The target was the anti-sigma factor antagonist from Adhaeribacter.

Target sequence: MQVTHQKTPDSFVITIKGDIDATTSILVDSEINKIYGSPLKNLWIDCSEVQYLSSAGVGVFISHLQNLRKYKISLTLYGLKPKLKSVFSVLGLEHYLTLQPSLKDLSGIIIQELD

Starting nanobody, numbered sequentially along the chain: QVQLVESGGGLVQAGGSLRLSCAASGNIGGIRTMGWYRQTPGSQRELVATIIIYGGNLAGNTNYVDSVKGRFTISGDNAKNTVYLQMSSLKPEDTAVYYCNLVEFEDSRLEVITYWGQGTQVTVSS

Modelled complex:
Amino acid sequence: MQVTHQKTPDSFVITIKGDIDATTSILVDSEINKIYGSPLKNLWIDCSEVQYLSSAGVGVFISHLQNLRKYKISLTLYGLKPKLKSVFSVLGLEHYLTLQPSLKDLSGIIIQELD
Amino acid sequence: QVQLVESGGGLVQAGGSLRLSCAASGNIGGIRTMGWYRQTPGSQRELVATIIIYGGNLAGNTNYVDSVKGRFTISGDNAKNTVYLQMSSLKPEDTAVYYCNLVEFEDSRLEVITYWGQGTQVTVSS
């Protein structure tokens, strides 16, 4: 399990490699928290190497939605495997965050304010 | 197995109010989304309102279809496994069968399980 971040001129980019469970979700939570000390308003999370996501893992994203909205930070998850993407869609999380198939699609996306 | 029991429907004059309740039976784990859909004859079910529930707490993450914003409020009581839809300023266009919906995430199988209630009729007279 590896969680790293890097910054671009417009975005705080987190890369997750491995499964997100109750133990490893703590690492994802810690990396997300670093955006609040940054002036960046786009949180991009590359999930293309995530195979499994527990309730605690989904819960980390849910737990940040209020603060992301408060600070007007948009959240986009990239590369979720189809089964995991379906979980987010059916739970209704697309009302609060954006799901995209690849980071390549970001170059054409208009940044939207979280509301 | 989860069962959903709706109540609170009925006949009301335009401008009036109703409160729908949906009680969920059974053990419901982790993350779930509960809410209300409505349907008129000849149409598909339409989302009305949803609320995300995580860790036994209402997360405050609510969503509404635009036509009910400011008039309808979804809320819940986790201790009772119950969600409510407070409907105010009702219009004839709100006449429909209202269905309770529960979606839960089962992470051991990476499955989402969907439950529906039997529906309760709401009729708004002009």

Nothing was tested at the bench, so all structures and binding effects here are a model's predictions.

## Step 1: I52->H and L110->F

In the starting design, the first reference, binder I52 in CDR2 rested against target I62, L93 and Y96, while L110 in CDR3 lay against target Y52, K83 and L84. The variant with I52->H and L110->F was predicted to bind far less strongly. It could not be placed reliably on the target. A polar histidine may have suited that greasy patch poorly, though the bulkier phenylalanine could also have been responsible.

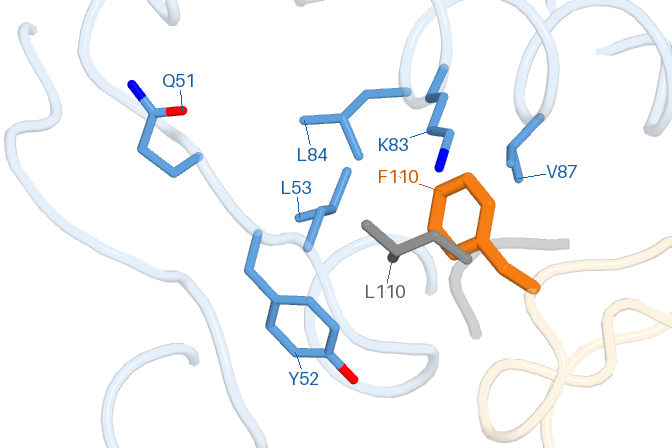
L110->F near target Y52, K83 and L84, with the old side chain gray, the new one orange and target residues blue. In every panel, a dashed line is a polar contact in that particular model; a bond that most other predictions lack is treated as absent in the text.

## Step 2: I31->W and L110->I

I31->W changed a CDR1 residue that touched target S55, V58, I62 and L91, and L110->I reshaped the leucine beside target L84. All told, the variant was predicted to bind more weakly. W31 kept the hydrophobic partners and hydrogen-bonded to target S55, but I110 lost target L84, and binder F105 lost target V58. The large indole may have displaced its neighbours, offsetting its new bonds.

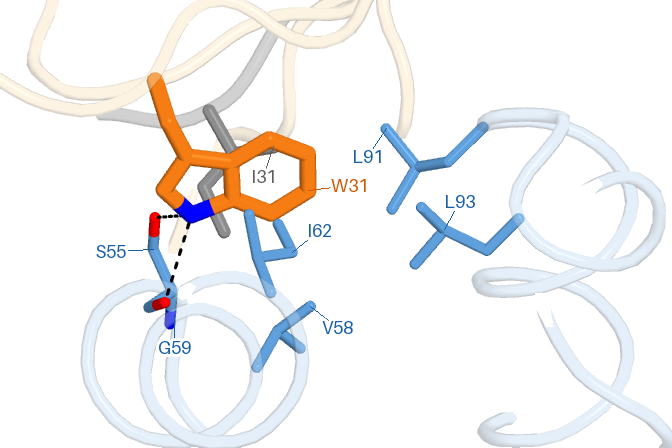
I31->W among target S55, V58, I62 and L91.

## Step 3: I31->L and R109->W

I31->L revisited the isoleucine at target I62 and L91, while R109->W replaced a CDR3 arginine whose backbone hydrogen-bonded to target K83. With these swaps, the binder was expected to bind about equally well, and the reference stayed. L31 held only target S55 and V58, and W109 merely grazed K83. New contacts elsewhere, including binder T50 with target Y96, perhaps balanced the losses.

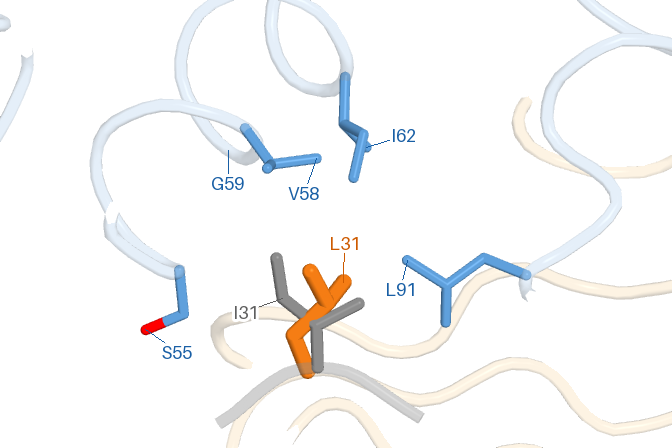
I31->L beside target S55, V58, I62 and L91.

## Step 4: I52->T and S108->A

I52->T shortened the side chain facing target I62, L93 and Y96, and S108->A changed a CDR3 serine that only brushed target Y52. What the pair produced was weaker predicted binding. T52 hardly reached the patch, and A108 had no lasting contact. Lost hydrophobic burial at position 52 seemed the likelier cause, although neither swap was tried alone.

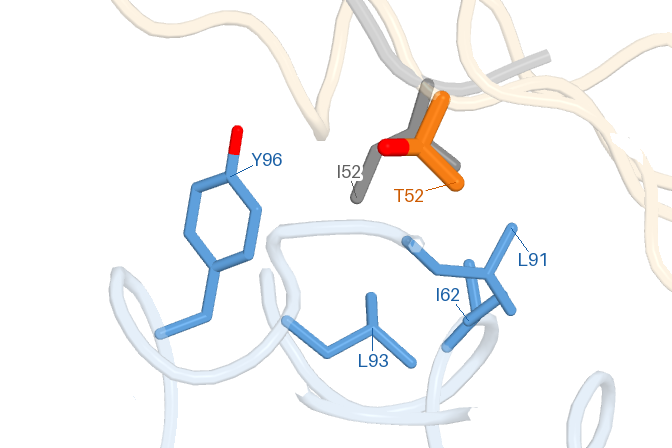
I52->T facing target I62, L93 and Y96.

## Step 5: Y54->F and R109->H

Y54->F removed the hydroxyl from a CDR2 ring lying over target G59, and R109->H replaced the arginine whose backbone bonded to target K83. This variant was predicted to bind less strongly. F54 still covered G59 and H109 kept the backbone bond, so the contacts did not explain the drop.

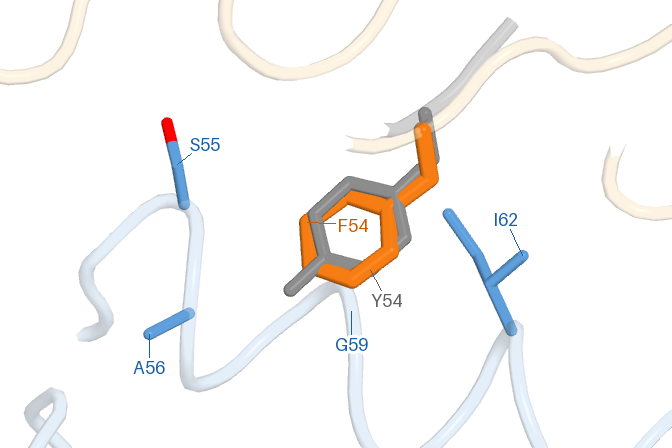
Y54->F next to target G59 and I62.

## Step 6: Y54->I and T114->P

Y54->I took away the ring over target G59, and T114->P altered a CDR3 threonine that skimmed target V90. Overall, the variant was modelled to bind far more weakly. I54 met target I62 instead of G59, P114 made no stable contact, and binder T62 and N63 lost hydrogen bonds to target Y96 and H95. A helical glycine leaves a flat surface that a ring may cover best, but proline could also have distorted CDR3.

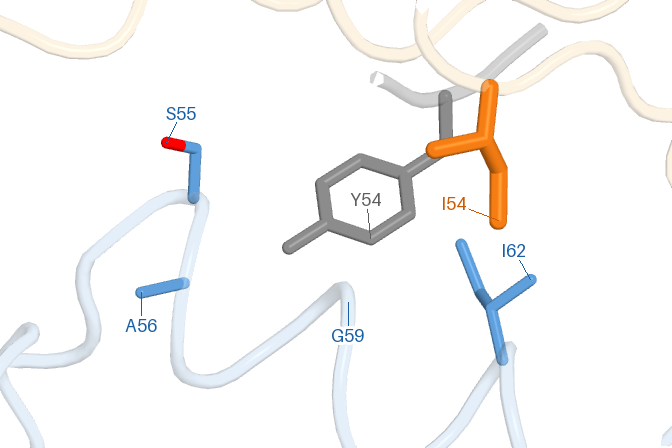
Y54->I alongside target G59 and I62.

## Step 7: T33->K, F105->K and V112->W

Binder T33 in CDR1 hydrogen-bonded to the backbone of target L91. In CDR3, F105 nestled among target S55, V58, V87 and L91, and V112 touched target V87 and V90. With T33->K, F105->K and V112->W made, the binder was predicted to bind far worse. No trustworthy complex emerged. Burying lysines against a nonpolar surface is costly and plausibly contributed, as might crowding by the tryptophan.

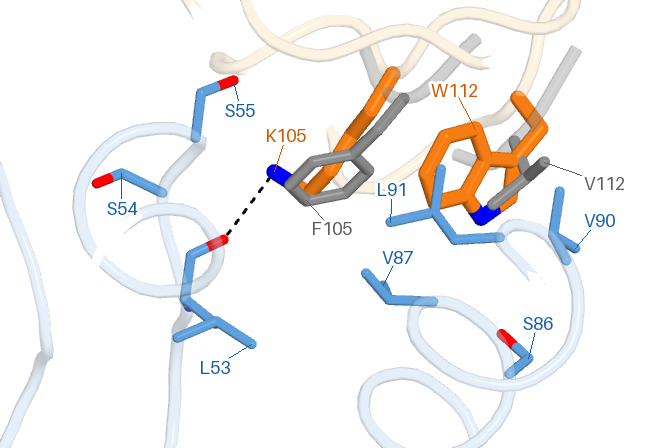
F105->K and V112->W near target S55, V87, V90 and L91.

## Step 8: I52->G, R109->K and L110->F

I52->G deleted the side chain meeting target I62, L93 and Y96, while R109->K and L110->F changed the CDR3 residues at target K83. What these swaps produced was far weaker computed binding. The binding mode was too uncertain to read contacts from. Glycine presumably left the hydrophobic patch uncovered, but L110->F was also present in step 1 and remained a suspect.

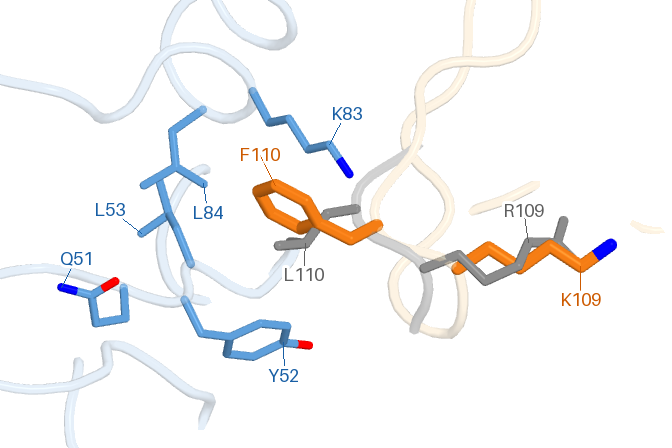
L110->F and R109->K by target Y52, K83 and L84.

## Step 9: T33->E and S108->R

T33->E replaced the threonine bonded to the backbone of target L91, and S108->R enlarged the serine at the fringe of target Y52. The variant was expected to bind much less strongly. The model found no convincing placement for it. As in step 7, a long charged residue may have fitted poorly at position 33, though other swaps accompanied it both times.

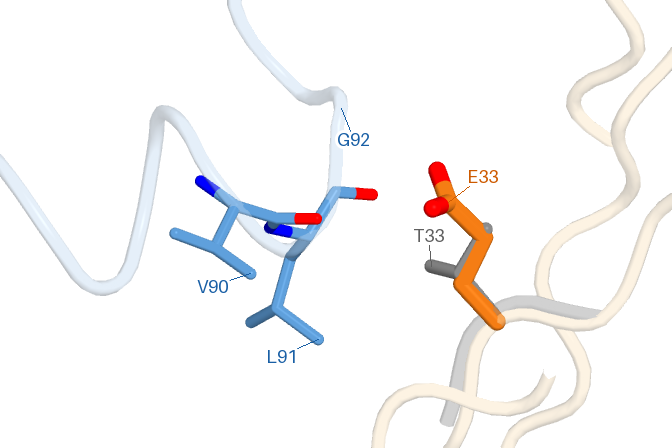
T33->E laid onto the earlier design's pose, near target V90, L91 and G92.

## Step 10: F105->R and V112->G

F105->R and V112->G changed the CDR3 side chains that between them covered target V58, V87, V90 and L91. All told, this variant was predicted to bind far more weakly. Its position on the target was again unresolved. The likely reading was that these valines and the leucine needed nonpolar cover, which neither a charged group nor glycine supplies well.

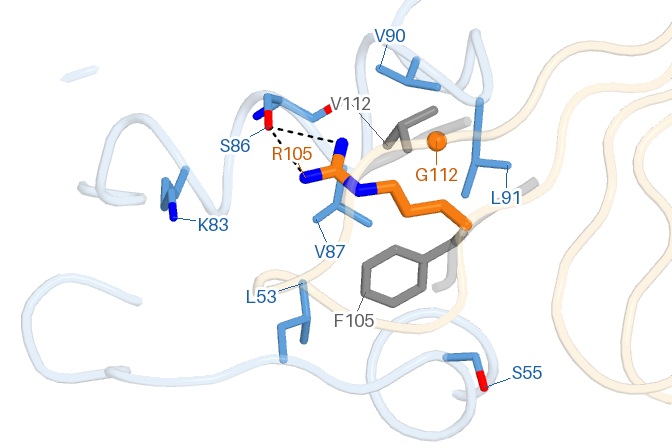
F105->R and V112->G opposite target V87, V90 and L91.

## Step 11: I31->V and Y54->F

I31->V trimmed the residue touching target S55, V58, I62 and L91, and Y54->F again altered the ring over target G59. With both made, the binder was expected to bind better, and it became the reference. V31 kept all of the isoleucine's partners, while F54 reached target I62 as well as G59. Since Y54->F had not gained that contact in step 5, the smaller valine may have given the ring room to settle.

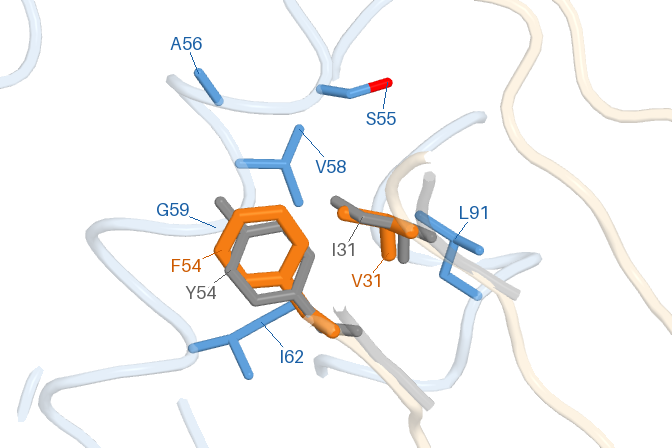
I31->V and Y54->F with target V58, G59, I62 and L91.

## Step 12: I52->L and L110->G

On the new reference, I52->L moved the branch point of the side chain at target I62, L93 and Y96, and L110->G removed the one at target Y52, K83 and L84. What resulted was weaker predicted binding. L52 kept its patch, and binder N61 gained a hydrogen bond to target R69. However, G110 scarcely met the target, and binder F105 lost target V58 and L91, suggesting that glycine had loosened CDR3.

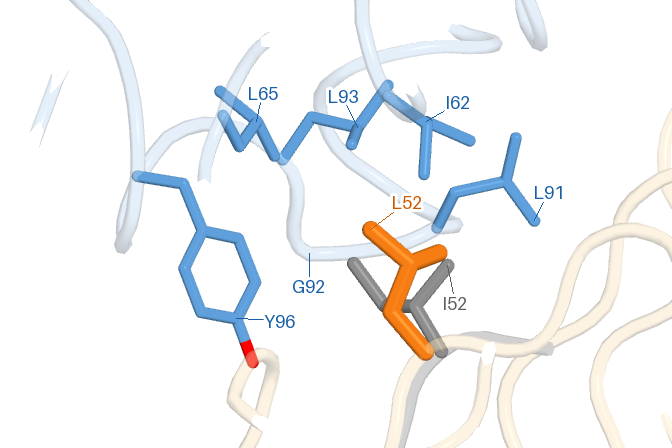
I52->L amid target I62, L93 and Y96.

## Step 13: I52->L, F54->Y and L58->S

I52->L was tried again at the same patch, F54->Y restored the hydroxyl to the ring on target G59 and I62, and L58->S changed a CDR2 residue with no persistent contact. This variant was predicted to bind more strongly, and all three swaps entered the reference. L52 and Y54 kept their predecessors' partners, and S58 stayed free. Binder N61 bonded to target R69 and leaned on target Y96, as in step 12, so leucine may have seated this stretch better, although its share of the gain was not isolated.

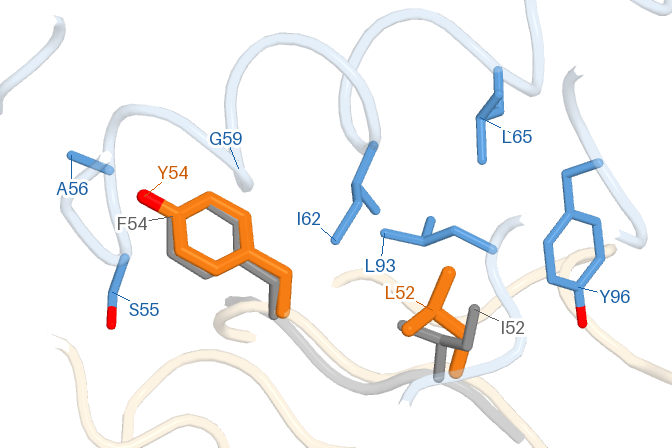
I52->L and F54->Y against target G59, I62, L93 and Y96.

## Step 14: D107->A and L110->Y

Binder D107 in CDR3 hydrogen-bonded to the side chain and backbone of target S55, touched target S54, and bonded through its own backbone to target Y52. Binder L110 still lay on target Y52, K83 and L84. Taken together, D107->A and L110->Y gave a variant modelled to bind far more weakly. A107 kept only the S54 contact. Y110 added a bond to the backbone of target L53, but binder R109 lost its bond to target K83. Aspartate suits the exposed amides at the start of a helix, where S55 sat, so its removal was a likely cost.

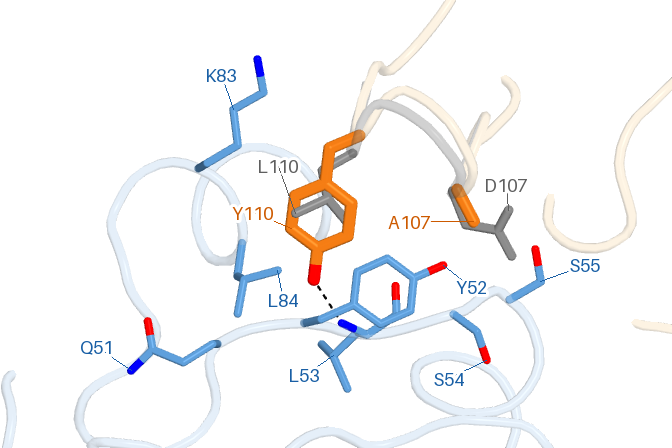
L110->Y and D107->A around target Y52, L53, S55 and K83.

## Step 15: Y54->N and L110->G

Y54->N exchanged the ring on target G59 and I62 for a small amide, and L110->G again stripped the side chain from target Y52, K83 and L84. With these swaps, the binder was predicted to bind worse. N54 kept both partners and bonded to the G59 backbone. G110 only brushed K83, and binder D107 and R109 lost their backbone bonds to the target, again consistent with a slacker CDR3.

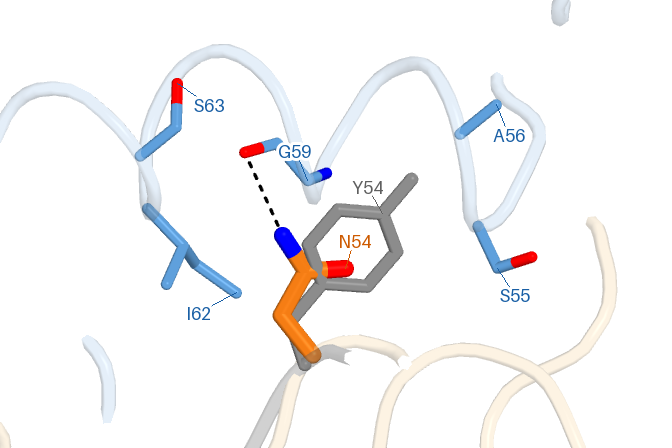
Y54->N close to target G59 and I62.

## Step 16: G30->D and L110->T

G30->D added an acid at a CDR1 position with no regular target contact, and L110->T shortened the leucine on target Y52, K83 and L84. What the pair produced was tighter predicted binding, making this the reference. D30 stayed off the target, T110 kept K83 and L84 but not Y52, and binder F105 lost target L91. The contacts did not account for the gain. Either swap might have steadied its loop, since both new residues restrict the backbone more than the old ones.

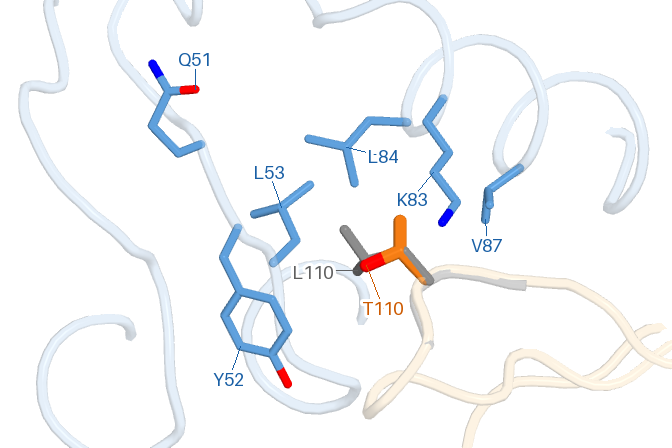
L110->T beside target Y52, K83 and L84.

## Step 17: L52->W and T110->W

L52->W enlarged the residue at target I62, L93 and Y96, and T110->W did the same at target K83 and L84. The variant was predicted to bind far less strongly. No dependable arrangement of the complex was found. One or both sites presumably lacked room for an indole.

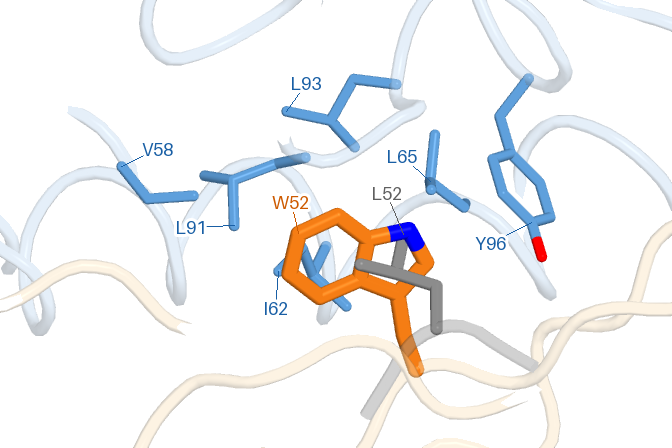
L52->W among target I62, L65, L93 and Y96.

## What the predictions favored

The best design came from step 16 and carried G30->D, I31->V, I52->L, L58->S and L110->T. It was predicted to bind far better than the start, with a confidently modelled interface.

Final sequence: QVQLVESGGGLVQAGGSLRLSCAASGNIGDVRTMGWYRQTPGSQRELVATILIYGGNSAGNTNYVDSVKGRFTISGDNAKNTVYLQMSSLKPEDTAVYYCNLVEFEDSRTEVITYWGQGTQVTVSS

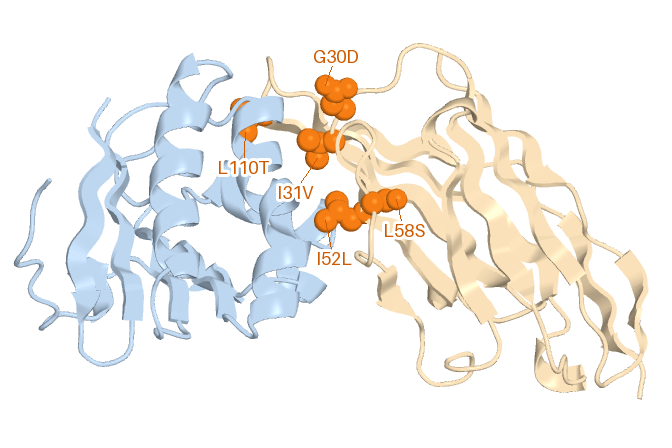
The whole final complex, with the target pale blue, the binder pale orange and side chains changed from the start as orange spheres.

The predictions favored modestly sized nonpolar side chains over the target's hydrophobic helical face. That meant valine at binder 31 against target V58, I62 and L91, leucine at binder 52 against target I62, L93 and Y96, and an aromatic ring at binder 54 over target G59. Binder V103, F105 and V112 extended the cover to target V87 and V90. At binder 110, a medium or small side chain reaching target K83 and L84 fared best, whether leucine or threonine.

Hydrogen bonds framed this core: binder T33 to the target L91 backbone, D107 to target S55, the R109 backbone to target K83, and binder residues 59 to 63 to target R69, H95 and Y96.

Designs fared worse with charges at binder 33 or 105, alanine at 107, glycine or aromatics at 110, or polar, tiny or very large residues at 52. Those swaps always came with others, so they are cautions rather than isolated effects. Extra hydrogen bonds from W31, Y110 or N54 did not rescue their variants, and the predictions favored small changes in shape that preserved both the hydrophobic cover and the existing polar anchors.